# Mutating a minibinder against UPF0102 protein AB201_00190

The target is UPF0102 protein AB201_00190.

Target sequence: MYNKNFFKEPTEKQKIGQIGEDSACKWLEKEGYRVIERNYLKKWGEIDIVATKGNKIHFIEVKSVSRNLSDVTHVTSVAEQSSLMGRQSEGDYRAEDNMHPWKLKRLGRAVQSYFLDRNVSDETDWQFDIVTVHIDMSKRLSRVFFIPDIVL

Starting binder: SVRESFIRELRRLAREYPEASDVFEKAIRGAEAYSDEDFALIFDSQFEALYINVMAFERRSRRRRGRRPRTLVMHVDENDNVRLELQ

The two are predicted to dock like this:
């Protein structure tokens, strides 16, 4: 049985994700990181970007957000940002609604798998980071935000 | 601003829970790296990072003492006033 997604053109969401990942890699290299691997995928989890800076390995998750960048100059309300995340609770923000506990476990498993698969010494320093990329598809603009050092 | 309100709540939590002050101080430095406008754009990601780090700390410290980990809860009102609770 063949995976029918094997022959599909990318969706708009897939295009946004690819632009976000490409933008993240360019930003990282400009900031002195060396990108060594992309899209490390295992059954248990995935790592979007693996990069090095100095003697440290950075495991990076890329979050791509499509938005109109020209509309952010005057007012930025958290309520407006929450609607982009699909939140329903008025005034309330619970982390459980945005973070699934098993996702953290899958990320940890993926990092452990990477060390084994690539024979990385367990003495190697590492950290997990998030890169958020805001993309305006119509203006072909992106902004990169770096949120470092997430303890898994 | 939502950034200033977030930082104020983190400072309060660092004083109230000195055993976890390093976690809250890291989040303060993360928020201070951005302008008010830029922070508002990435507020959800900033809270996500804080949540992960708090929960990691809680599970390690509370499990060793045989206590259930607390959870971090955030409330943001229509005026961008932030309240953080560790419960």
């Amino acid at each position: 049985m063949y995976n029918k997604n094997f022959f599909k053109e990318p969706t708009e969401k897939q295009k946004i994700g690819q632009i976000g990942e490409d933008s993240a890699c360019k930003w990282l290299e400009k900031e002195g990181y060396r990108v060594i691997e992309r899209n490390y995928l295992k059954k248990w989890g995935e790592i979007d970007i693996v990069a090095t800076k100095g003697n440290k390995i950075h495991f990076i998750e890329v979050k791509s957000v499509s938005r109109n960048l020209s509309d952010v100059t005057h007012v930025t309300s958290v309520a407006e940002q929450s609607s982009l995340m699909g939140r329903q609770s008025e005034g309330d923000y619970r982390a459980e609604d945005n973070m699934h506990p098993w996702k953290l476990k899958r990320l940890g498993r993926a990092v452990q798998s990477y060390f084994l698969d690539r024979n990385v010494s367990d003495e190697t320093d590492w950290q997990f980071d998030i890169v958020t990329v805001h993309i305006d598809m119509s203006k072909r603009l992106s902004r990169v935000f770096f949120i470092p050092d997430i303890v898994l | 601003s939502v950034r200033e309100s977030f930082i104020r709540e983190l400072r309060r939590l660092a004083r109230e829970y000195p055993e976890a002050s390093d976690v809250f101080e890291k989040a303060i430095r993360g928020a201070e790296a951005y302008s008010d406008e830029d922070f508002a754009l990435i507020f959800d990601s900033q809270f996500e990072a804080l949540y992960i780090n708090v929960m990691a700390f809680e599970r390690r410290s509370r499990r060793r003492r045989g206590r259930r980990p607390r959870t971090l809860v955030m409330h943001v009102d229509e005026n961008d006033n932030v309240r953080l609770e560790l419960q």

All structures and effects on binding described here are computed predictions, not measurements.

## 1. Positions 38 and 42

Q: Relative to the starting binder, our first parent, would mutating aspartate 38 to phenylalanine and isoleucine 42 to methionine be expected to raise or lower binding?

A: Lower it sharply, most likely. In the parent's third helix, Asp38 forms a salt bridge with target Arg143, and both residues rest against target Phe145. The variant cannot be placed reliably. Losing the charge pair may matter, but neither mutation is tested alone.

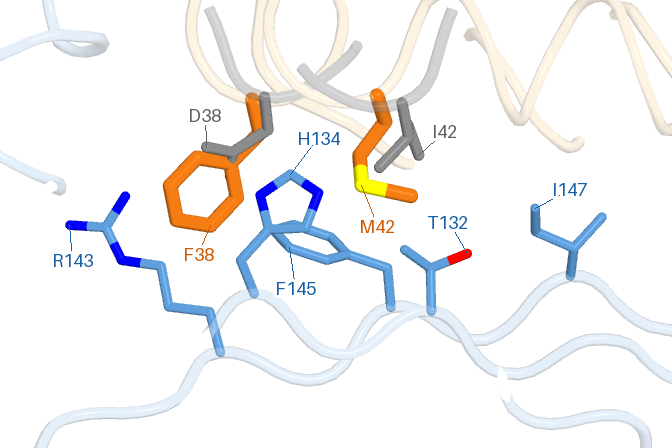
Aspartate 38 to phenylalanine and isoleucine 42 to methionine, with old side chains gray, new ones orange, and target residues, including Arg143 and Phe145, blue. Only one of the repeated predictions is pictured each time, with dashes for its possible hydrogen bonds; a bond that most other predictions lack is treated as absent in the text.

## 2. Position 76

Q: Does valine 76 to leucine make this binder stickier to the target?

A: No, it is predicted to be about equally sticky, so the parent stays. This first-strand residue trades a backbone hydrogen bond with target Gly91 for packing against target Val78, apparently an even exchange.

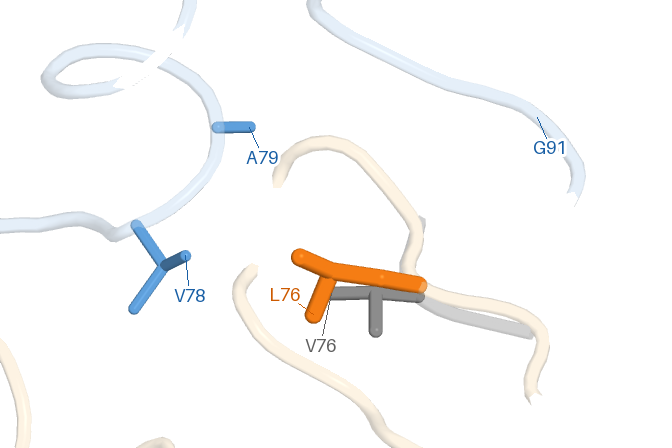
Valine 76 to leucine, with target Val78, Ala79 and Gly91.

## 3. Position 52

Q: Does isoleucine 52 to lysine help or hurt?

A: It hurts predicted binding. Ile52, in the third helix, lies against target Met99, Leu104 and Ile150. The variant has no dependable pose, plausibly because this greasy patch cannot compensate for burying a charge.

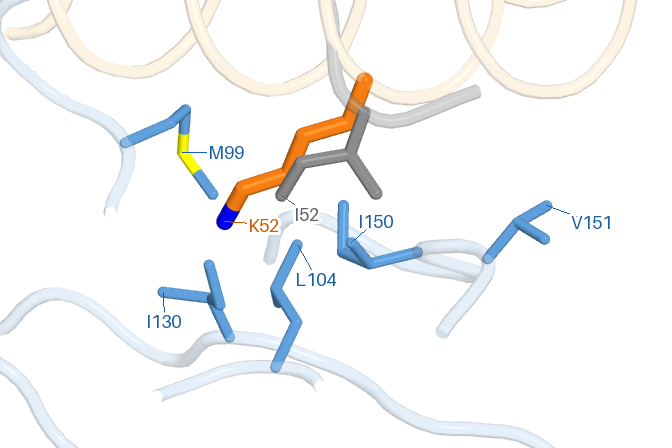
Isoleucine 52 to lysine, with target Met99, Leu104 and Ile150.

## 4. Positions 52 and 76

Q: Is isoleucine 52 to methionine, together with valine 76 to leucine, enhancing, neutral or detrimental for affinity?

A: Enhancing, in the prediction, and this variant becomes the parent. Met52 keeps the same hydrophobic partners, while Leu76 meets target Val78 and Ala79. Binder Tyr51 also gains contact with target Glu96, and binder Asp80 bonds to the backbone of target Ala79. Since Leu76 alone is neutral, flexible methionine probably supplies the gain, though the two may cooperate.

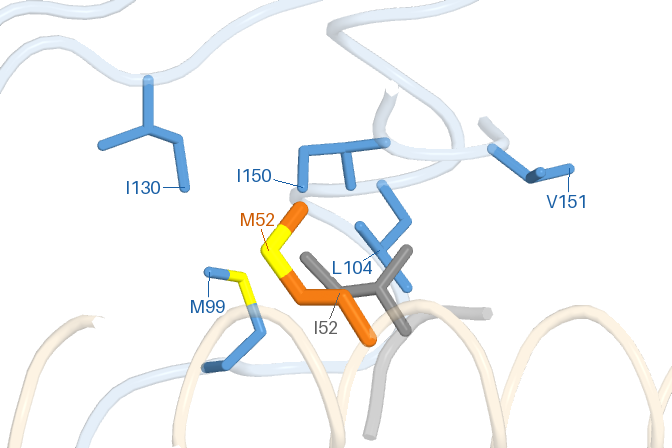
Isoleucine 52 to methionine, with target Met99, Leu104 and Ile150.

## 5. Positions 26 and 75

Q: Would lysine 26 to tyrosine plus histidine 75 to phenylalanine be expected to raise or lower the parent's binding?

A: Lower it greatly, most likely. Lys26, in the second helix, engages target Asp149 through a salt bridge and a hydrogen bond to its backbone. His75, in the first strand, touches target Gly91. The variant's placement is uncertain, but tyrosine cannot form that salt bridge, which may explain part of the loss.

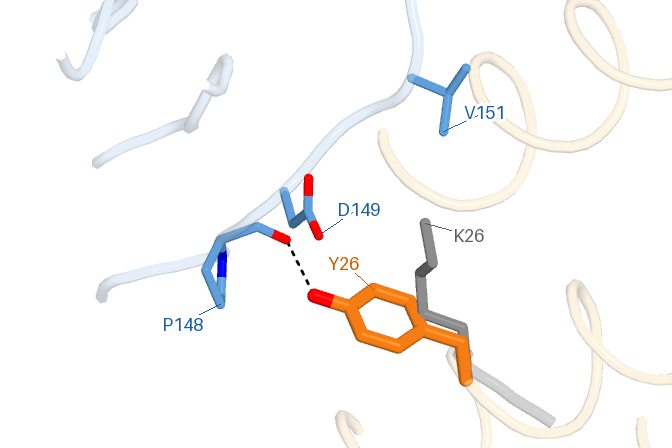
Lysine 26 to tyrosine, with target Pro148, Asp149 and Val151.

## 6. Position 80

Q: Does aspartate 80 to proline make the binder stickier?

A: No, it is predicted to be far less sticky. Asp80, in the second strand, lies against target Ser77 and Val78 and hydrogen-bonds to the backbone of target Val78 and Ala79. No trustworthy pose emerges with proline, whose rigid ring and missing amide hydrogen may distort the strand.

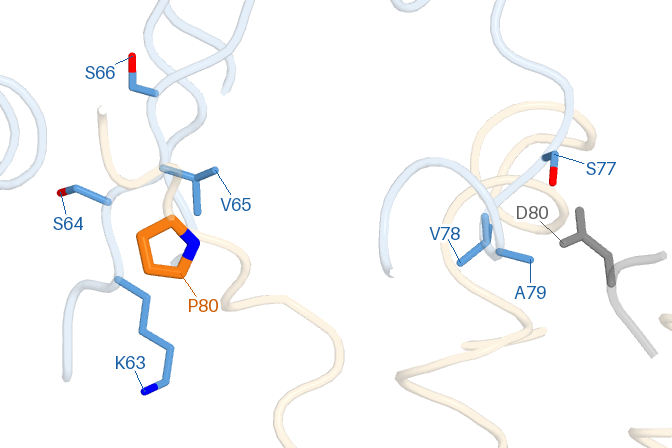
Aspartate 80 to proline, laid onto the parent's pose, with target Ser77, Val78 and Ala79.

## 7. Positions 43 and 80

Q: Do phenylalanine 43 to leucine and aspartate 80 to glycine help or hurt?

A: They help predicted binding, and both carry forward. Position 43, in the third helix, switches from target Val78 to Met85. Gly80 only grazes target Val78, which binder Val2 and Leu76 also release. Meanwhile binder Ala40, Leu41 and Asp44 pick up target Gln81, Leu84 and Tyr93, respectively. This stretch of target seems to settle against the helix, though neither mutation can be credited alone.

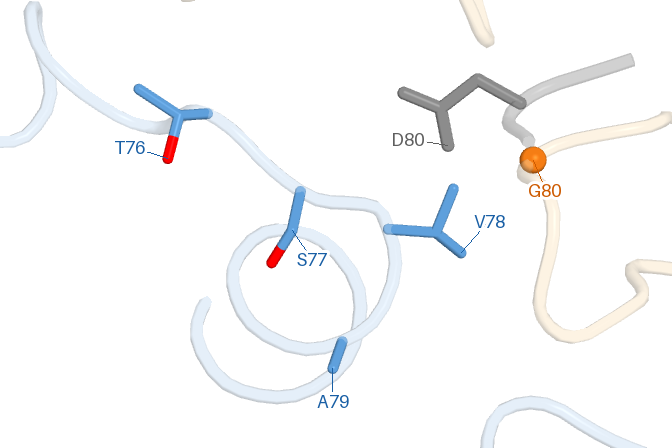
Aspartate 80 to glycine, with target Ser77, Val78 and Ala79.

## 8. Positions 42 and 53

Q: How would you classify isoleucine 42 to phenylalanine with asparagine 53 to serine: enhancing, neutral or detrimental?

A: Strongly detrimental to modelled affinity. Phe42 keeps target Phe145 and adds target Thr132 and His134. Farther along the helix, Ser53 loses asparagine's packing against target Ile150 and its hydrogen bond to the backbone of target Val151. Serine may be too short, or phenylalanine too bulky despite its added contacts.

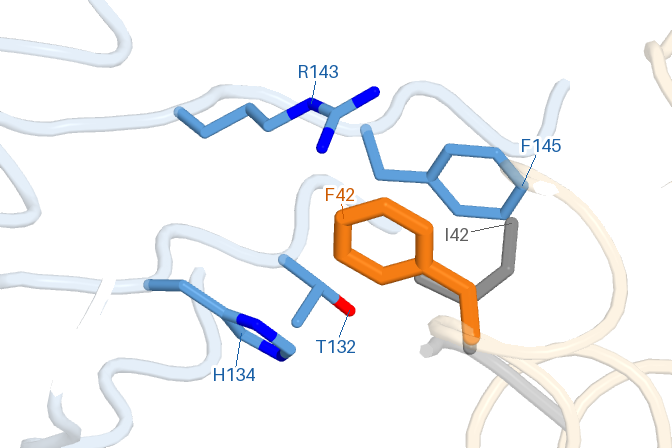
Isoleucine 42 to phenylalanine, with target Thr132, His134 and Phe145.

## 9. Positions 42 and 53

Q: Would isoleucine 42 to arginine with asparagine 53 to threonine be expected to raise or lower binding?

A: Lower it substantially, most likely, and the variant has no reliable placement. Arginine puts a charge where isoleucine meets target Phe145, and threonine may not reach the backbone of target Val151. Either could be responsible.

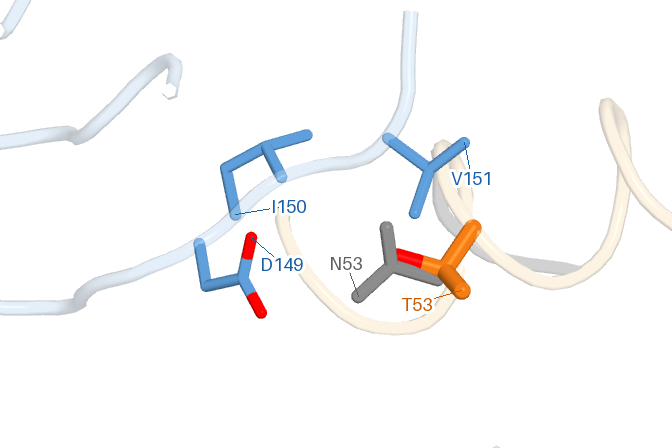
Asparagine 53 to threonine, laid onto the parent's pose, with target Asp149, Ile150 and Val151.

## 10. Positions 26 and 76

Q: Do lysine 26 to glutamate and leucine 76 to lysine make the binder stickier?

A: No, much less sticky in the prediction, with no convincing pose. Glutamate would face target Asp149 with a like charge in place of a salt bridge. Leu76 only brushes the target in this parent, so the charge reversal is the likelier cause, although it is not isolated.

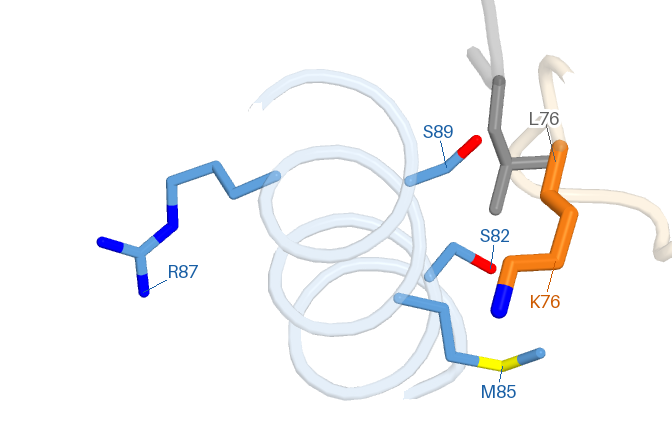
Leucine 76 to lysine, with target Ser82, Met85 and Arg87.

## 11. Position 41

Q: Does leucine 41 to isoleucine help or hurt?

A: It hurts computed binding. From the third helix, Leu41 reaches target Val72, Leu84 and Phe145. Isoleucine retains only Phe145, and binder Ala40 loses target Gln81. The two side chains are equal in size, so branching nearer the backbone probably fits less well.

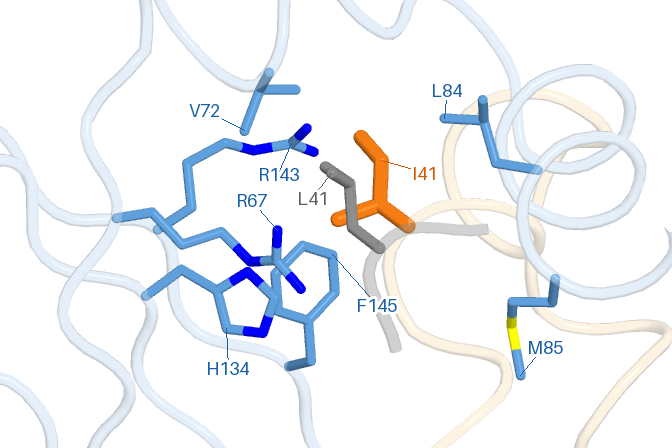
Leucine 41 to isoleucine, with target Val72, Leu84 and Phe145.

## 12. Positions 43 and 73

Q: Is leucine 43 to glutamate plus valine 73 to tryptophan enhancing, neutral or detrimental?

A: Severely detrimental to predicted affinity. Leu43 sits against target Met85, and first-strand Val73 against target Asp92 and Arg94. With no dependable pose for the variant, a charge beside methionine and an oversized ring on the strand both remain possible causes.

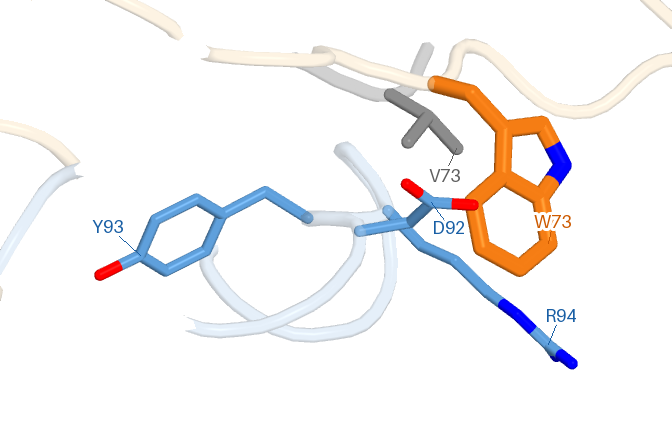
Valine 73 to tryptophan, with target Asp92, Tyr93 and Arg94.

## 13. Position 51

Q: Relative to the parent, would tyrosine 51 to alanine be expected to raise or lower binding?

A: Raise it, most likely, making this the new parent. Alanine preserves this third-helix position's contact with target Ala95, while binder Met55 gains target Met99, His100 and Pro101. Removing the ring may let this end of the helix sit closer, outweighing the contacts that binder Ala40 and Asp44 lose.

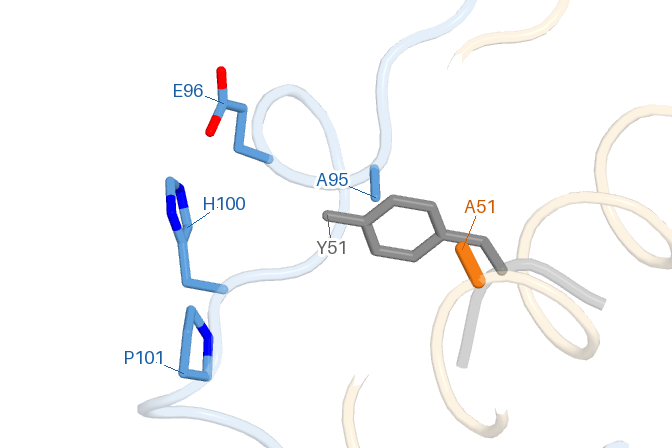
Tyrosine 51 to alanine, with target Ala95, His100 and Pro101.

## 14. Positions 73 and 74

Q: Do valine 73 to glutamine and methionine 74 to tyrosine make the binder stickier?

A: No, it is modelled as far less sticky. Val73 leans on target Arg94, and Met74 lies against target Tyr93, pairing with it backbone to backbone. Gln73 merely skims target Ala95, Tyr74 finds no consistent partner, and binder Phe47 loses target Tyr93 and Arg94. Together the mutations appear to undo the strand pairing.

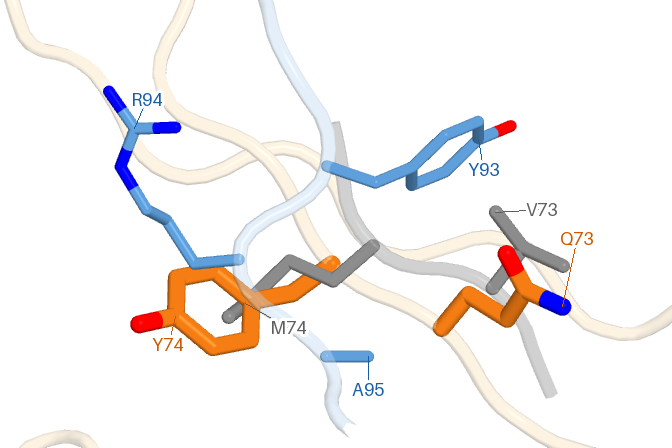
Valine 73 to glutamine and methionine 74 to tyrosine, with target Tyr93, Arg94 and Ala95.

## 15. Position 45

Q: Does serine 45 to valine help or hurt?

A: It helps predicted binding and joins the parent. Ser45, in the third helix, hydrogen-bonds to target Thr132, whereas valine nestles among target Lys63, Thr132 and Ile147. Filling this partly nonpolar space seems worth more than the hydrogen bond and some packing lost by binder Glu48 and Leu76.

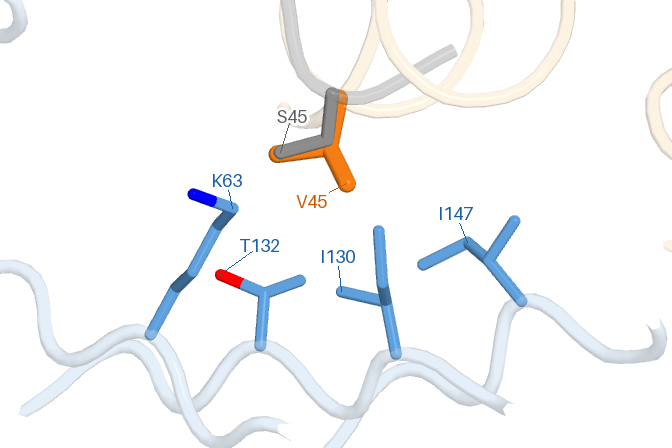
Serine 45 to valine, with target Lys63, Thr132 and Ile147.

## 16. Position 26

Q: Is lysine 26 to tyrosine, on its own, enhancing, neutral or detrimental?

A: Detrimental to computed affinity. Tyrosine hydrogen-bonds to the backbone of target Pro148 but gives up lysine's hold on target Asp149. This supports the inference from variants 5 and 10 that the positive charge matters.

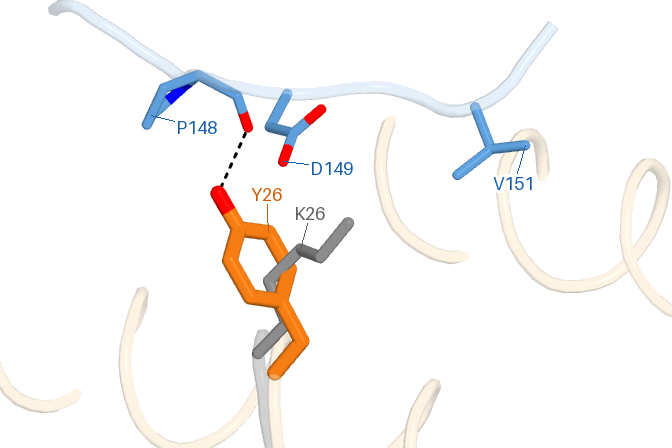
Lysine 26 to tyrosine, with target Pro148 and Asp149.

## 17. Position 46

Q: Would glutamine 46 to methionine be expected to raise or lower binding?

A: Neither; it likely leaves binding about unchanged, and the parent stays. In the third helix, Gln46 scarcely reaches target Ile147, while methionine packs against it. The contacts do not explain why this brings no gain.

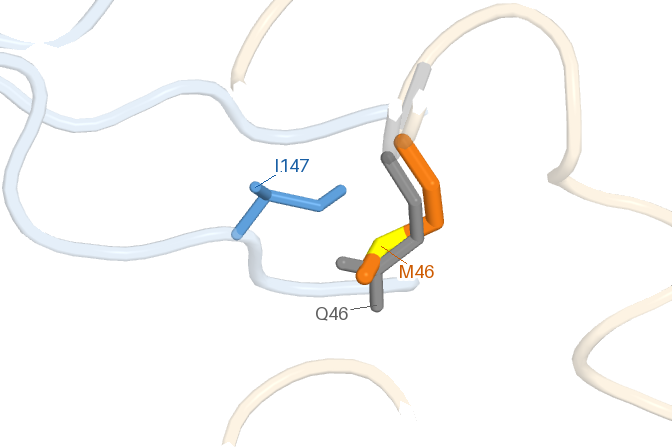
Glutamine 46 to methionine, with target Ile147.

## 18. Position 40

Q: Does alanine 40 to glutamate make the binder stickier?

A: No, it is predicted to be about equally sticky, and the mutation is not kept. Ala40 lightly brushes target Gln81, and Glu40 does the same to target Met85, while binder Glu48 regains target Met99. This third-helix position is probably exposed enough to tolerate a charge.

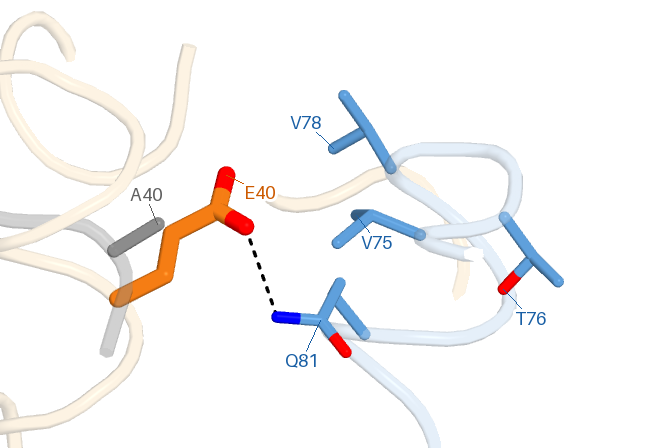
Alanine 40 to glutamate, with target Val78 and Gln81.

## What the target wants

The best design is variant 15, predicted to bind far better than the start. It carries phenylalanine 43 to leucine, serine 45 to valine, tyrosine 51 to alanine, isoleucine 52 to methionine, valine 76 to leucine and aspartate 80 to glycine.

Final binder: SVRESFIRELRRLAREYPEASDVFEKAIRGAEAYSDEDFALILDVQFEALAMNVMAFERRSRRRRGRRPRTLVMHLDENGNVRLELQ

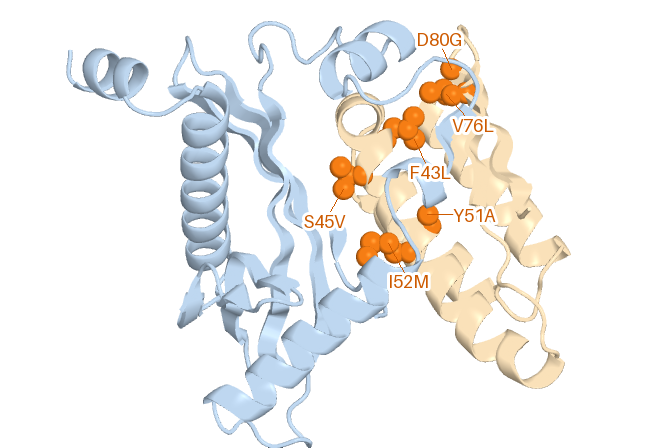
The final complex, with the target pale blue, the binder pale orange and side chains that differ from the start as orange spheres.

The predictions favor a well-fitted hydrophobic face on the binder's third helix. Leu41 and Ile42 cover target Phe145, Val45 meets target Thr132 and Ile147, and Met52 lies on target Met99, Leu104 and Ile150. A small residue at 51 appears to help Met55 reach the target. Leu43 and Gly80 are favored as a pair.

Around this face, the predictions favor keeping polar partners: Lys26 for target Asp149 and, on evidence from paired mutations only, Asp38 for target Arg143 and Asn53 for the backbone of target Val151. They also favor keeping Val73 and Met74, where the binder's strand pairs with the target around Tyr93.

Changes to avoid are lysine at 52, isoleucine at 41, proline at 80 and loss of Lys26. Charges at 42 or 43 and large rings at 42, 73 or 74 are suspect, though never tested alone.